Student: The target is ribosomal RNA small subunit methyltransferase E from Campylobacterales. Its site is mostly helical, with a few loop residues, and the binder is a 65-residue minibinder.

Target sequence: MKFLLHDGVGADELSVSGDDYKYLIKVRRHKAGDLIAFRSRERLSEEYRYRLERTDGRCAYFSLQSHHHAPSESNHRLHIGWCLVDPKTIEKTLPMLTELGVSKITFIHCRRSQQNFRLDFERYKRIMESSIMQCGRTSLIELSESPNMSTFLKEHNDAVVLDFGGEVLGSDESIETVVIGCEGGFDESERKVFSNHRIRLFPSPMILRSETAAVAIASRLL

Starting binder: LPKRLSEEELAEIGEALAPYVGPEIAREAVRYHRENHRAAKLSPEELEEQVDLVFDKAGDILDAR

In silico complex, binder last:
């Protein structure tokens, strides 16, 4: 773990109880004298180091030792326009996309997306918070929705579509916005709106699942 | 007599652990507790002790990796 998120961070003295206490004392088994890194949700780029002074069975008590500006971010931006996939697939993939440094995901309600899929942005926020505490990233992925492919592409004229039949993705090609299909791929009405956008084939002889394509393109572009 | 957590209580503990250790370790700790402990009805104090045991088990799993 790189840091613990806690809302009281910044005070000279910090008391931690509940699940954070159980994690630090029962799971991590910290002892008095240990230094622990904390960050607040409001000031993620500021690292606060606290010393564990004592515990009383319900609370851990800390004293502030130091703090400094310590952002950890990708130097590149990537916005994924992701055709809405199964929420279980989203939940499984978000930690990996967080670690890779993806800037933004817009979930696009594509024609082949199942209509009963529902987004739970509060749950996704908690998943990403867990990921940053582990990997040390100092930001969350920005999450958004678009009602359809046409609306998304009108708002993002620089977007590149990953699809079959495109030119092979260049090794040094600069891309800030990428569109990825859902499990069923794109339908013909959607492909008709790609006409003013770059279309690229991911350089693999195998067919990638949607979440595999998301991780692979993020790794290549970030 | 020893008591064990209900399925709903176990799910809540798994949700509490997952942000810290990830869903895989959280699920393994919960599964271990389900398989190795008895009876599901607990007082508030007994519940807290059982929650602490699940957290301790997550620590064991994490340390073994």
């Amino acid at each position: 773990m790189k840091f613990l998120l806690h809302d009281g961070v910044g005070a000279d003295e910090l008391s931690v109880s509940g699940d954070d206490y159980k994690y630090l004392i029962k799971v991590r088994r910290h002892k008095a004298g240990d230094l622990i890194a904390f960050r607040s949700r409001e000031r993620l780029s500021e690292e606060y180091r606290y010393r564990l002074e004592r515990t009383d069975g319900r609370c851990a008590y800390f004293s502030l030792q130091s703090h400094h500006h310590a952002p950890s971010e990708s130097n590149h931006r990537l916005h994924i326009g992701w055709c809405l996939v199964d929420p279980k697939t989203i939940e499984k993939t978000l930690p990996m996309l967080t670690e890779l440094g993806v800037s933004k995901i817009t979930f696009i309600h594509c024609r082949r997306s199942q209509q009963n899929f529902r987004l739970d942005f509060e749950r996704y926020k908690r998943i990403m918070e867990s990921s940053i505490m582990q990997c040390g990233r100092t930001s969350l992925i920005e999450l958004s929705e678009s009602p359809n492919m046409s609306t998304f592409l009108k708002e993002h004229n620089d977007a590149v579509v990953l699809d079959f039949g495109g030119e092979v993705l260049g090794s040094d090609e600069s891309i800030e916005t990428v569109v990825i299909g859902c499990e069923g791929g794109f339908d013909e009405s959607e492909r008709k709106v790609f006409s003013n956008h770059r279309i690229r084939l991911f350089p693999s002889p195998m067919i990638l699942r949607s979440e595999t394509a998301a991780v692979a393109i993020a790794s290549r572009l970030l | 007599l020893p008591k064990r957590l209900s399925e709903e209580e176990l799910a809540e503990i798994g949700e509490a652990l997952a942000p810290y250790v990830g869903p895989e370790i959280a699920r393994e700790a919960v599964r271990y507790h389900r398989e190795n402990h008895r009876a599901a009805k607990l007082s508030p104090e007994e519940l807290e002790e059982q929650v602490d045991l699940v957290f301790d088990k997550a620590g064991d799993i994490l340390d073994a990796r």

How do they meet?

Tutor: All structures and binding outcomes here are computational estimates, and none has been measured. On binder helix 1, Y20 lies against target L4, D19, D20 and Y23. Binder helix 3 runs along target K22, K26, V27, R28 and R29, a largely positive stretch.

Student: What does E15D do in helix 1?

Tutor: Predicted binding is essentially unchanged. The glutamate only grazes target R123, and the shorter aspartate has no steady partner, so there seems little to lose. The starting design remains the current lead.

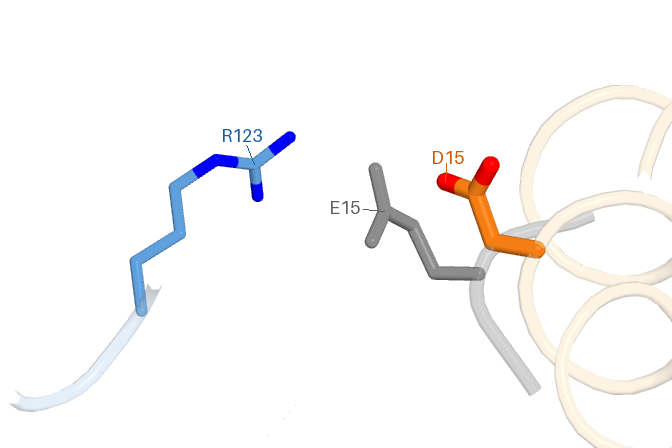
E15D beside target R123, with the old side chain gray, the new one orange and target residues blue. These views use one predicted model apiece and draw its polar contacts as dashes; the text follows the consensus of the predictions, so the two can differ.

Student: And G59W, in helix 3?

Tutor: That variant is predicted to bind worse. The glycine just brushes target V27 and R29, while with tryptophan the binder has no reliable placement. There may be no room for a large ring.

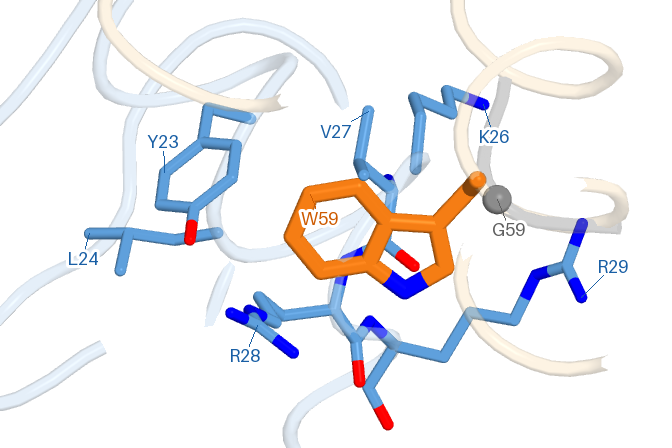
G59W overlaid on the earlier design's pose, near target V27, R28 and R29.

Student: What about F55V?

Tutor: Predicted affinity decreases. The phenylalanine rests against target K22 and V27, and valine leaves the binding arrangement uncertain. Its short, branched side chain probably cannot span that surface.

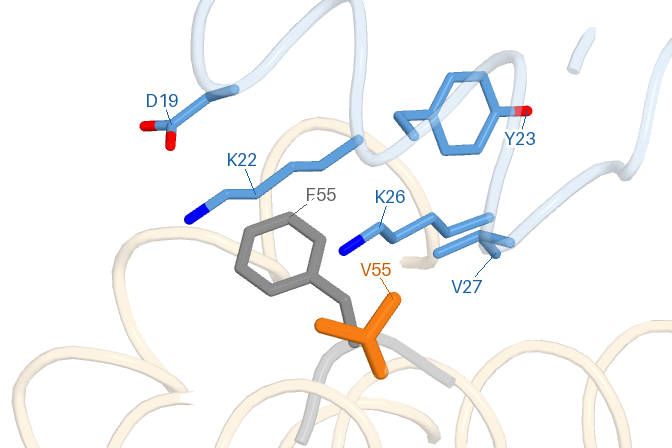
F55V with target D19, K22, Y23, K26 and V27.

Student: How does D52W fare?

Tutor: Predicted binding stays about level, so the edit is not kept. Aspartate contacts target K26, whereas tryptophan also reaches target Y21 and K22. The extra packing may merely offset losing a negative charge near the lysines.

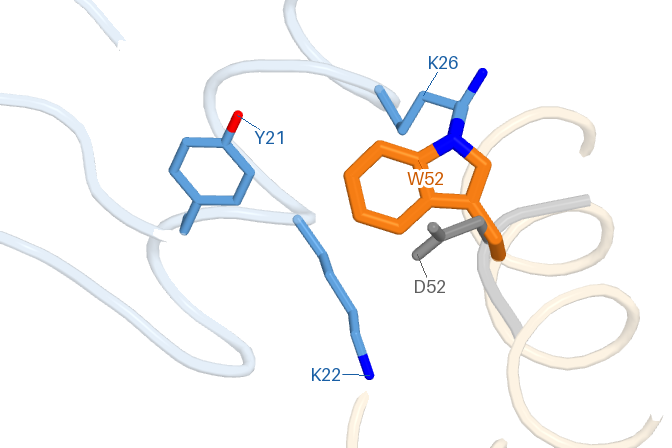
D52W with target Y21, K22 and K26.

Student: What happens with G59R?

Tutor: Predicted binding is reduced. Glycine's light contact with target V27 and R29 gives way to an uncertain placement. Repulsion from that arginine could contribute, but neutral tryptophan also fares worse, so crowding is the simpler inference.

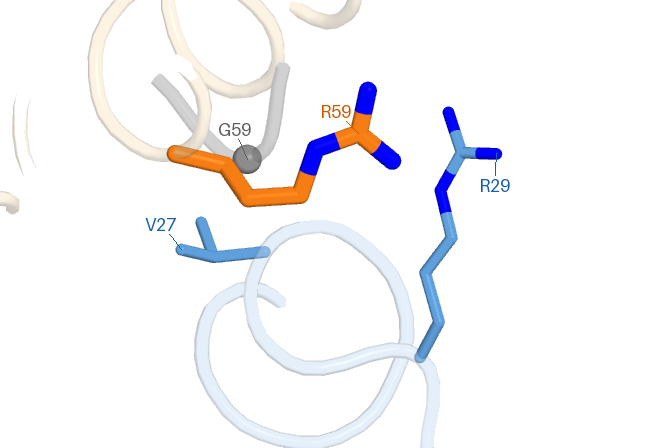
G59R beside target V27 and R29.

Student: And A16Y, back in helix 1?

Tutor: It makes little difference to predicted affinity and is left out. Alanine hardly reaches target D19. Tyrosine packs against target D19 and Y23 and hydrogen-bonds to the target's D19 backbone and D20. Other binder residues gain some packing, but binder Y20 loses its packing against target D19 and a hydrogen bond to target D20, and binder P19 loses its bond to target S130. The gains and losses appear to cancel.

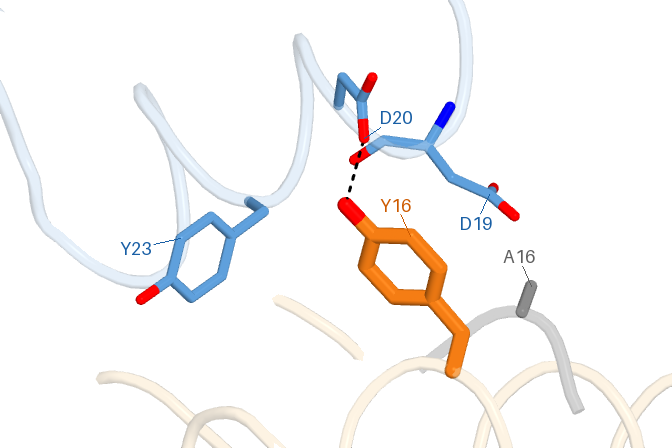
A16Y with target D19, D20 and Y23.

Student: What does A58E do?

Tutor: By the model, this variant is less likely to bind. Alanine sits at the edge of target V27, and with glutamate no dependable pose emerges. A longer, charged group may be poorly suited to that nonpolar neighbor.

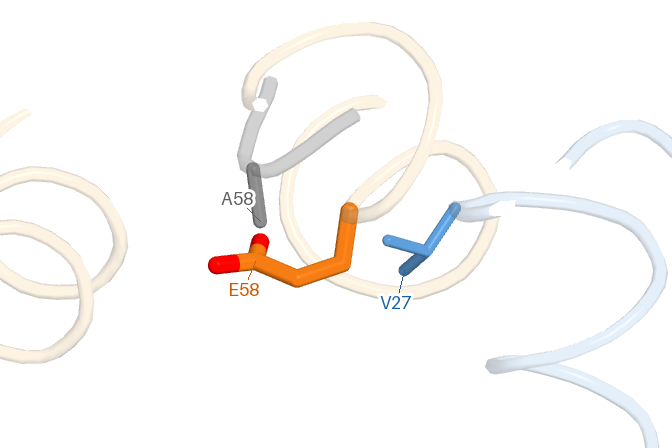
A58E overlaid on the earlier design's pose, beside target V27.

Student: What about F55W?

Tutor: Predicted binding is greatly improved, and this becomes the current lead. Tryptophan keeps phenylalanine's contacts with target K22 and V27 and adds target D19 and Y23, although binder V51 loses contact with that lysine. Together with the valine result, this suggests a patch that rewards a broad aromatic face.

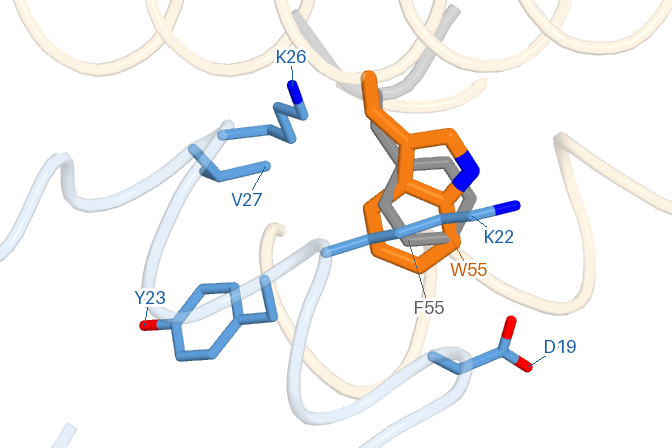
F55W among target D19, K22, Y23, K26 and V27.

Student: With W55 in place, what does D63E do?

Tutor: Predicted affinity increases, so E63 joins W55 in the current lead. Both acids form a salt bridge with target R29, and binder D52 picks up packing against target K26. The longer side chain might ease the geometry, but the contacts do not clearly explain the gain.

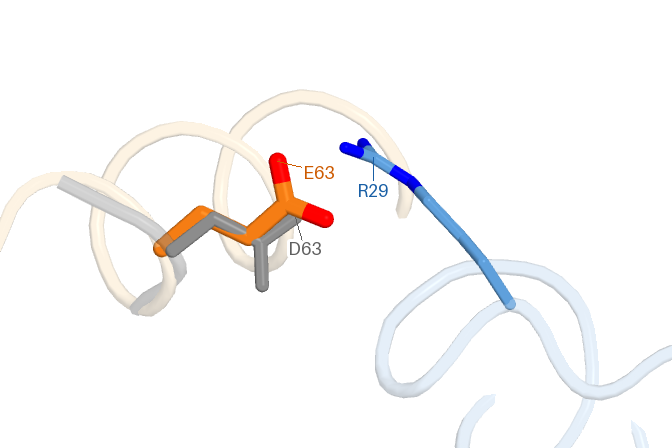
D63E beside target R29.

Student: How does V21W fare in helix 1?

Tutor: It is predicted to bind far worse. Valine only skims target Y23 and V27, and the tryptophan variant cannot be placed with confidence. Light contact need not mean spare room, and the ring probably crowds the interface.

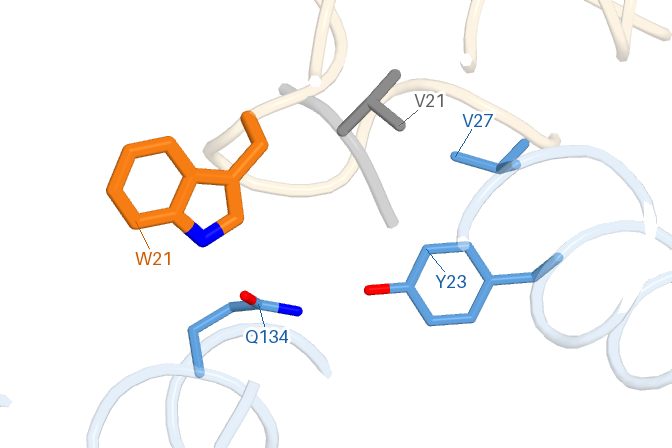
V21W overlaid on the earlier design's pose, with target Y23, V27 and Q134.

Student: And P19Y?

Tutor: This variant is predicted to bind better and becomes the current lead, retaining W55 and E63. Proline offers just a backbone hydrogen bond to target S130. Tyrosine keeps it, packs against target R126, E129 and M133, and hydrogen-bonds to target R41 and E129. Binder V21 also settles against target Y23. A ring tipped with a hydroxyl seems well matched to this mix of nonpolar surface and charged groups.

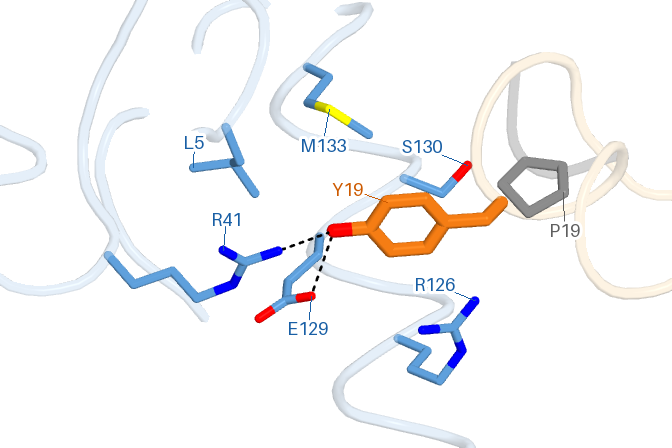
P19Y with target R41, R126, E129, S130 and M133.

Student: What happens with D56Y in helix 3?

Tutor: Predicted binding is about the same, and D56 stays. Either residue leans on target K26 and makes a backbone hydrogen bond to target R29. That bond needs no particular side chain, which may explain the tolerance.

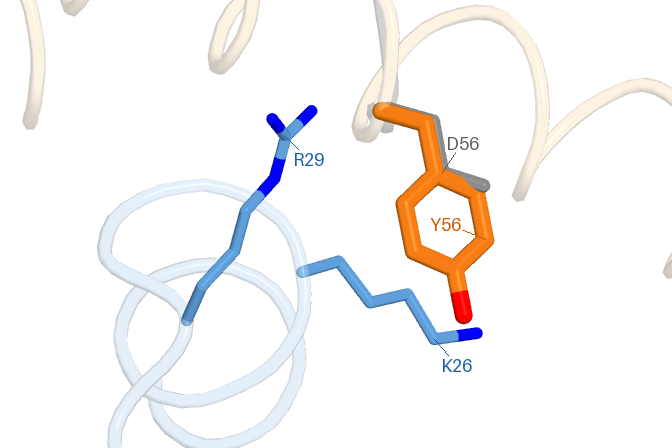
D56Y beside target K26 and R29.

Student: What about Y19I?

Tutor: Predicted affinity decreases, so tyrosine stays. Isoleucine preserves the backbone bond to target S130 but loses the hydrogen bonds to target R41 and E129 and the ring's packing. The salt bridge from binder E15 to target R123 also disappears. As with proline, a nonpolar side chain without tyrosine's reach or hydroxyl seems to offer less.

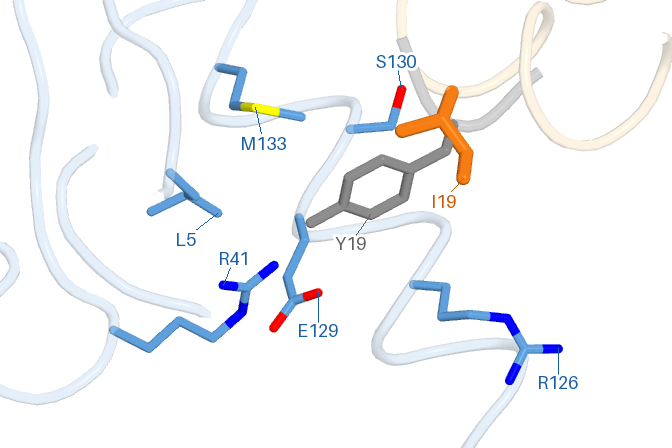
Y19I with target R41, R126, E129, S130 and M133.

Student: And V21W, now with Y19 present?

Tutor: Predicted binding is again sharply reduced. Valine rests on target Y23, and tryptophan reaches both that residue and target R28. Binder A18 gains a backbone hydrogen bond to target S130, but binder L62 loses its contact with target R28. The ring may displace its neighbors, consistent with crowding in both backgrounds, though these contacts hardly account for so large a drop.

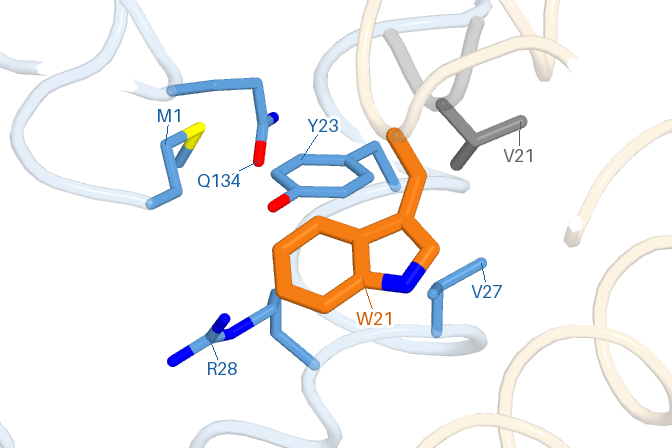
V21W with target Y23, V27, R28 and Q134.

Student: What does E63S do?

Tutor: Predicted affinity is roughly unchanged, and E63 is retained. The salt bridge to target R29 dwindles to a glancing contact with serine. That bridge therefore looks dispensable, perhaps because binder D60 pairs with the same arginine. Charge alone cannot explain why glutamate outranks aspartate here.

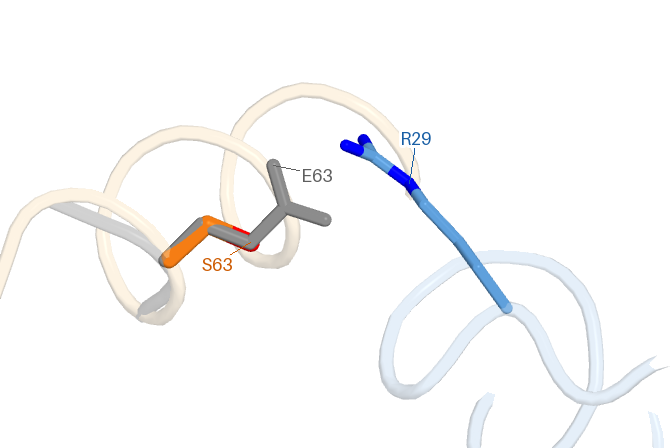
E63S beside target R29.

Student: Which design ranks highest overall?

Tutor: The one combining P19Y, F55W and D63E. It is predicted to bind far better than the start, with a confidently modelled interface.

Final binder: LPKRLSEEELAEIGEALAYYVGPEIAREAVRYHRENHRAAKLSPEELEEQVDLVWDKAGDILEAR

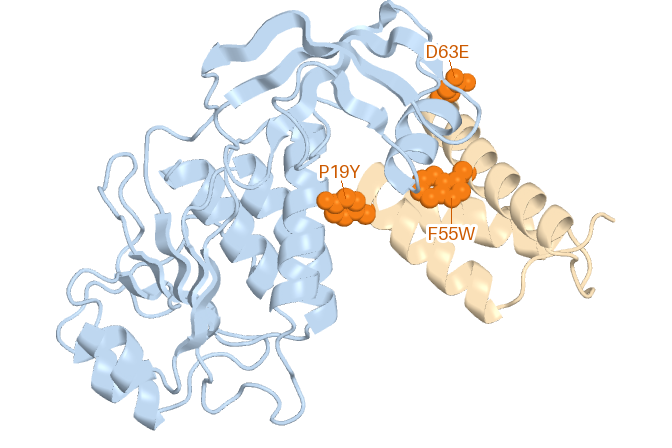
The whole final complex, with the target pale blue, the binder pale orange and side chains that differ from the start as orange spheres.

Student: So what does this target want from a binder?

Tutor: The predictions favor well-placed aromatic side chains on both contacting helices. Binder position 55 prefers tryptophan, spread over target D19, K22, Y23, K26 and V27. Binder position 19 prefers tyrosine, which combines packing with hydrogen bonds to target R41 and E129. Binder Y20 also packs and hydrogen-bonds extensively, although no variant tests it.

Around these rings, the binder's acids meet the target's positive charges: E15 pairs with target R123, D52 with target K26, and D60 and E63 with target R29. Binder L62 adds packing against target R28. This region looks more forgiving, since binder positions 15, 52, 56 and 63 each tolerate a replacement, though glutamate is favored over aspartate at 63.

The predictions also favor keeping binder V21, A58 and G59 small. They argue against tryptophan at 21, glutamate at 58 and bulky residues at 59, and against trading the rings at 19 and 55 for smaller aliphatic side chains.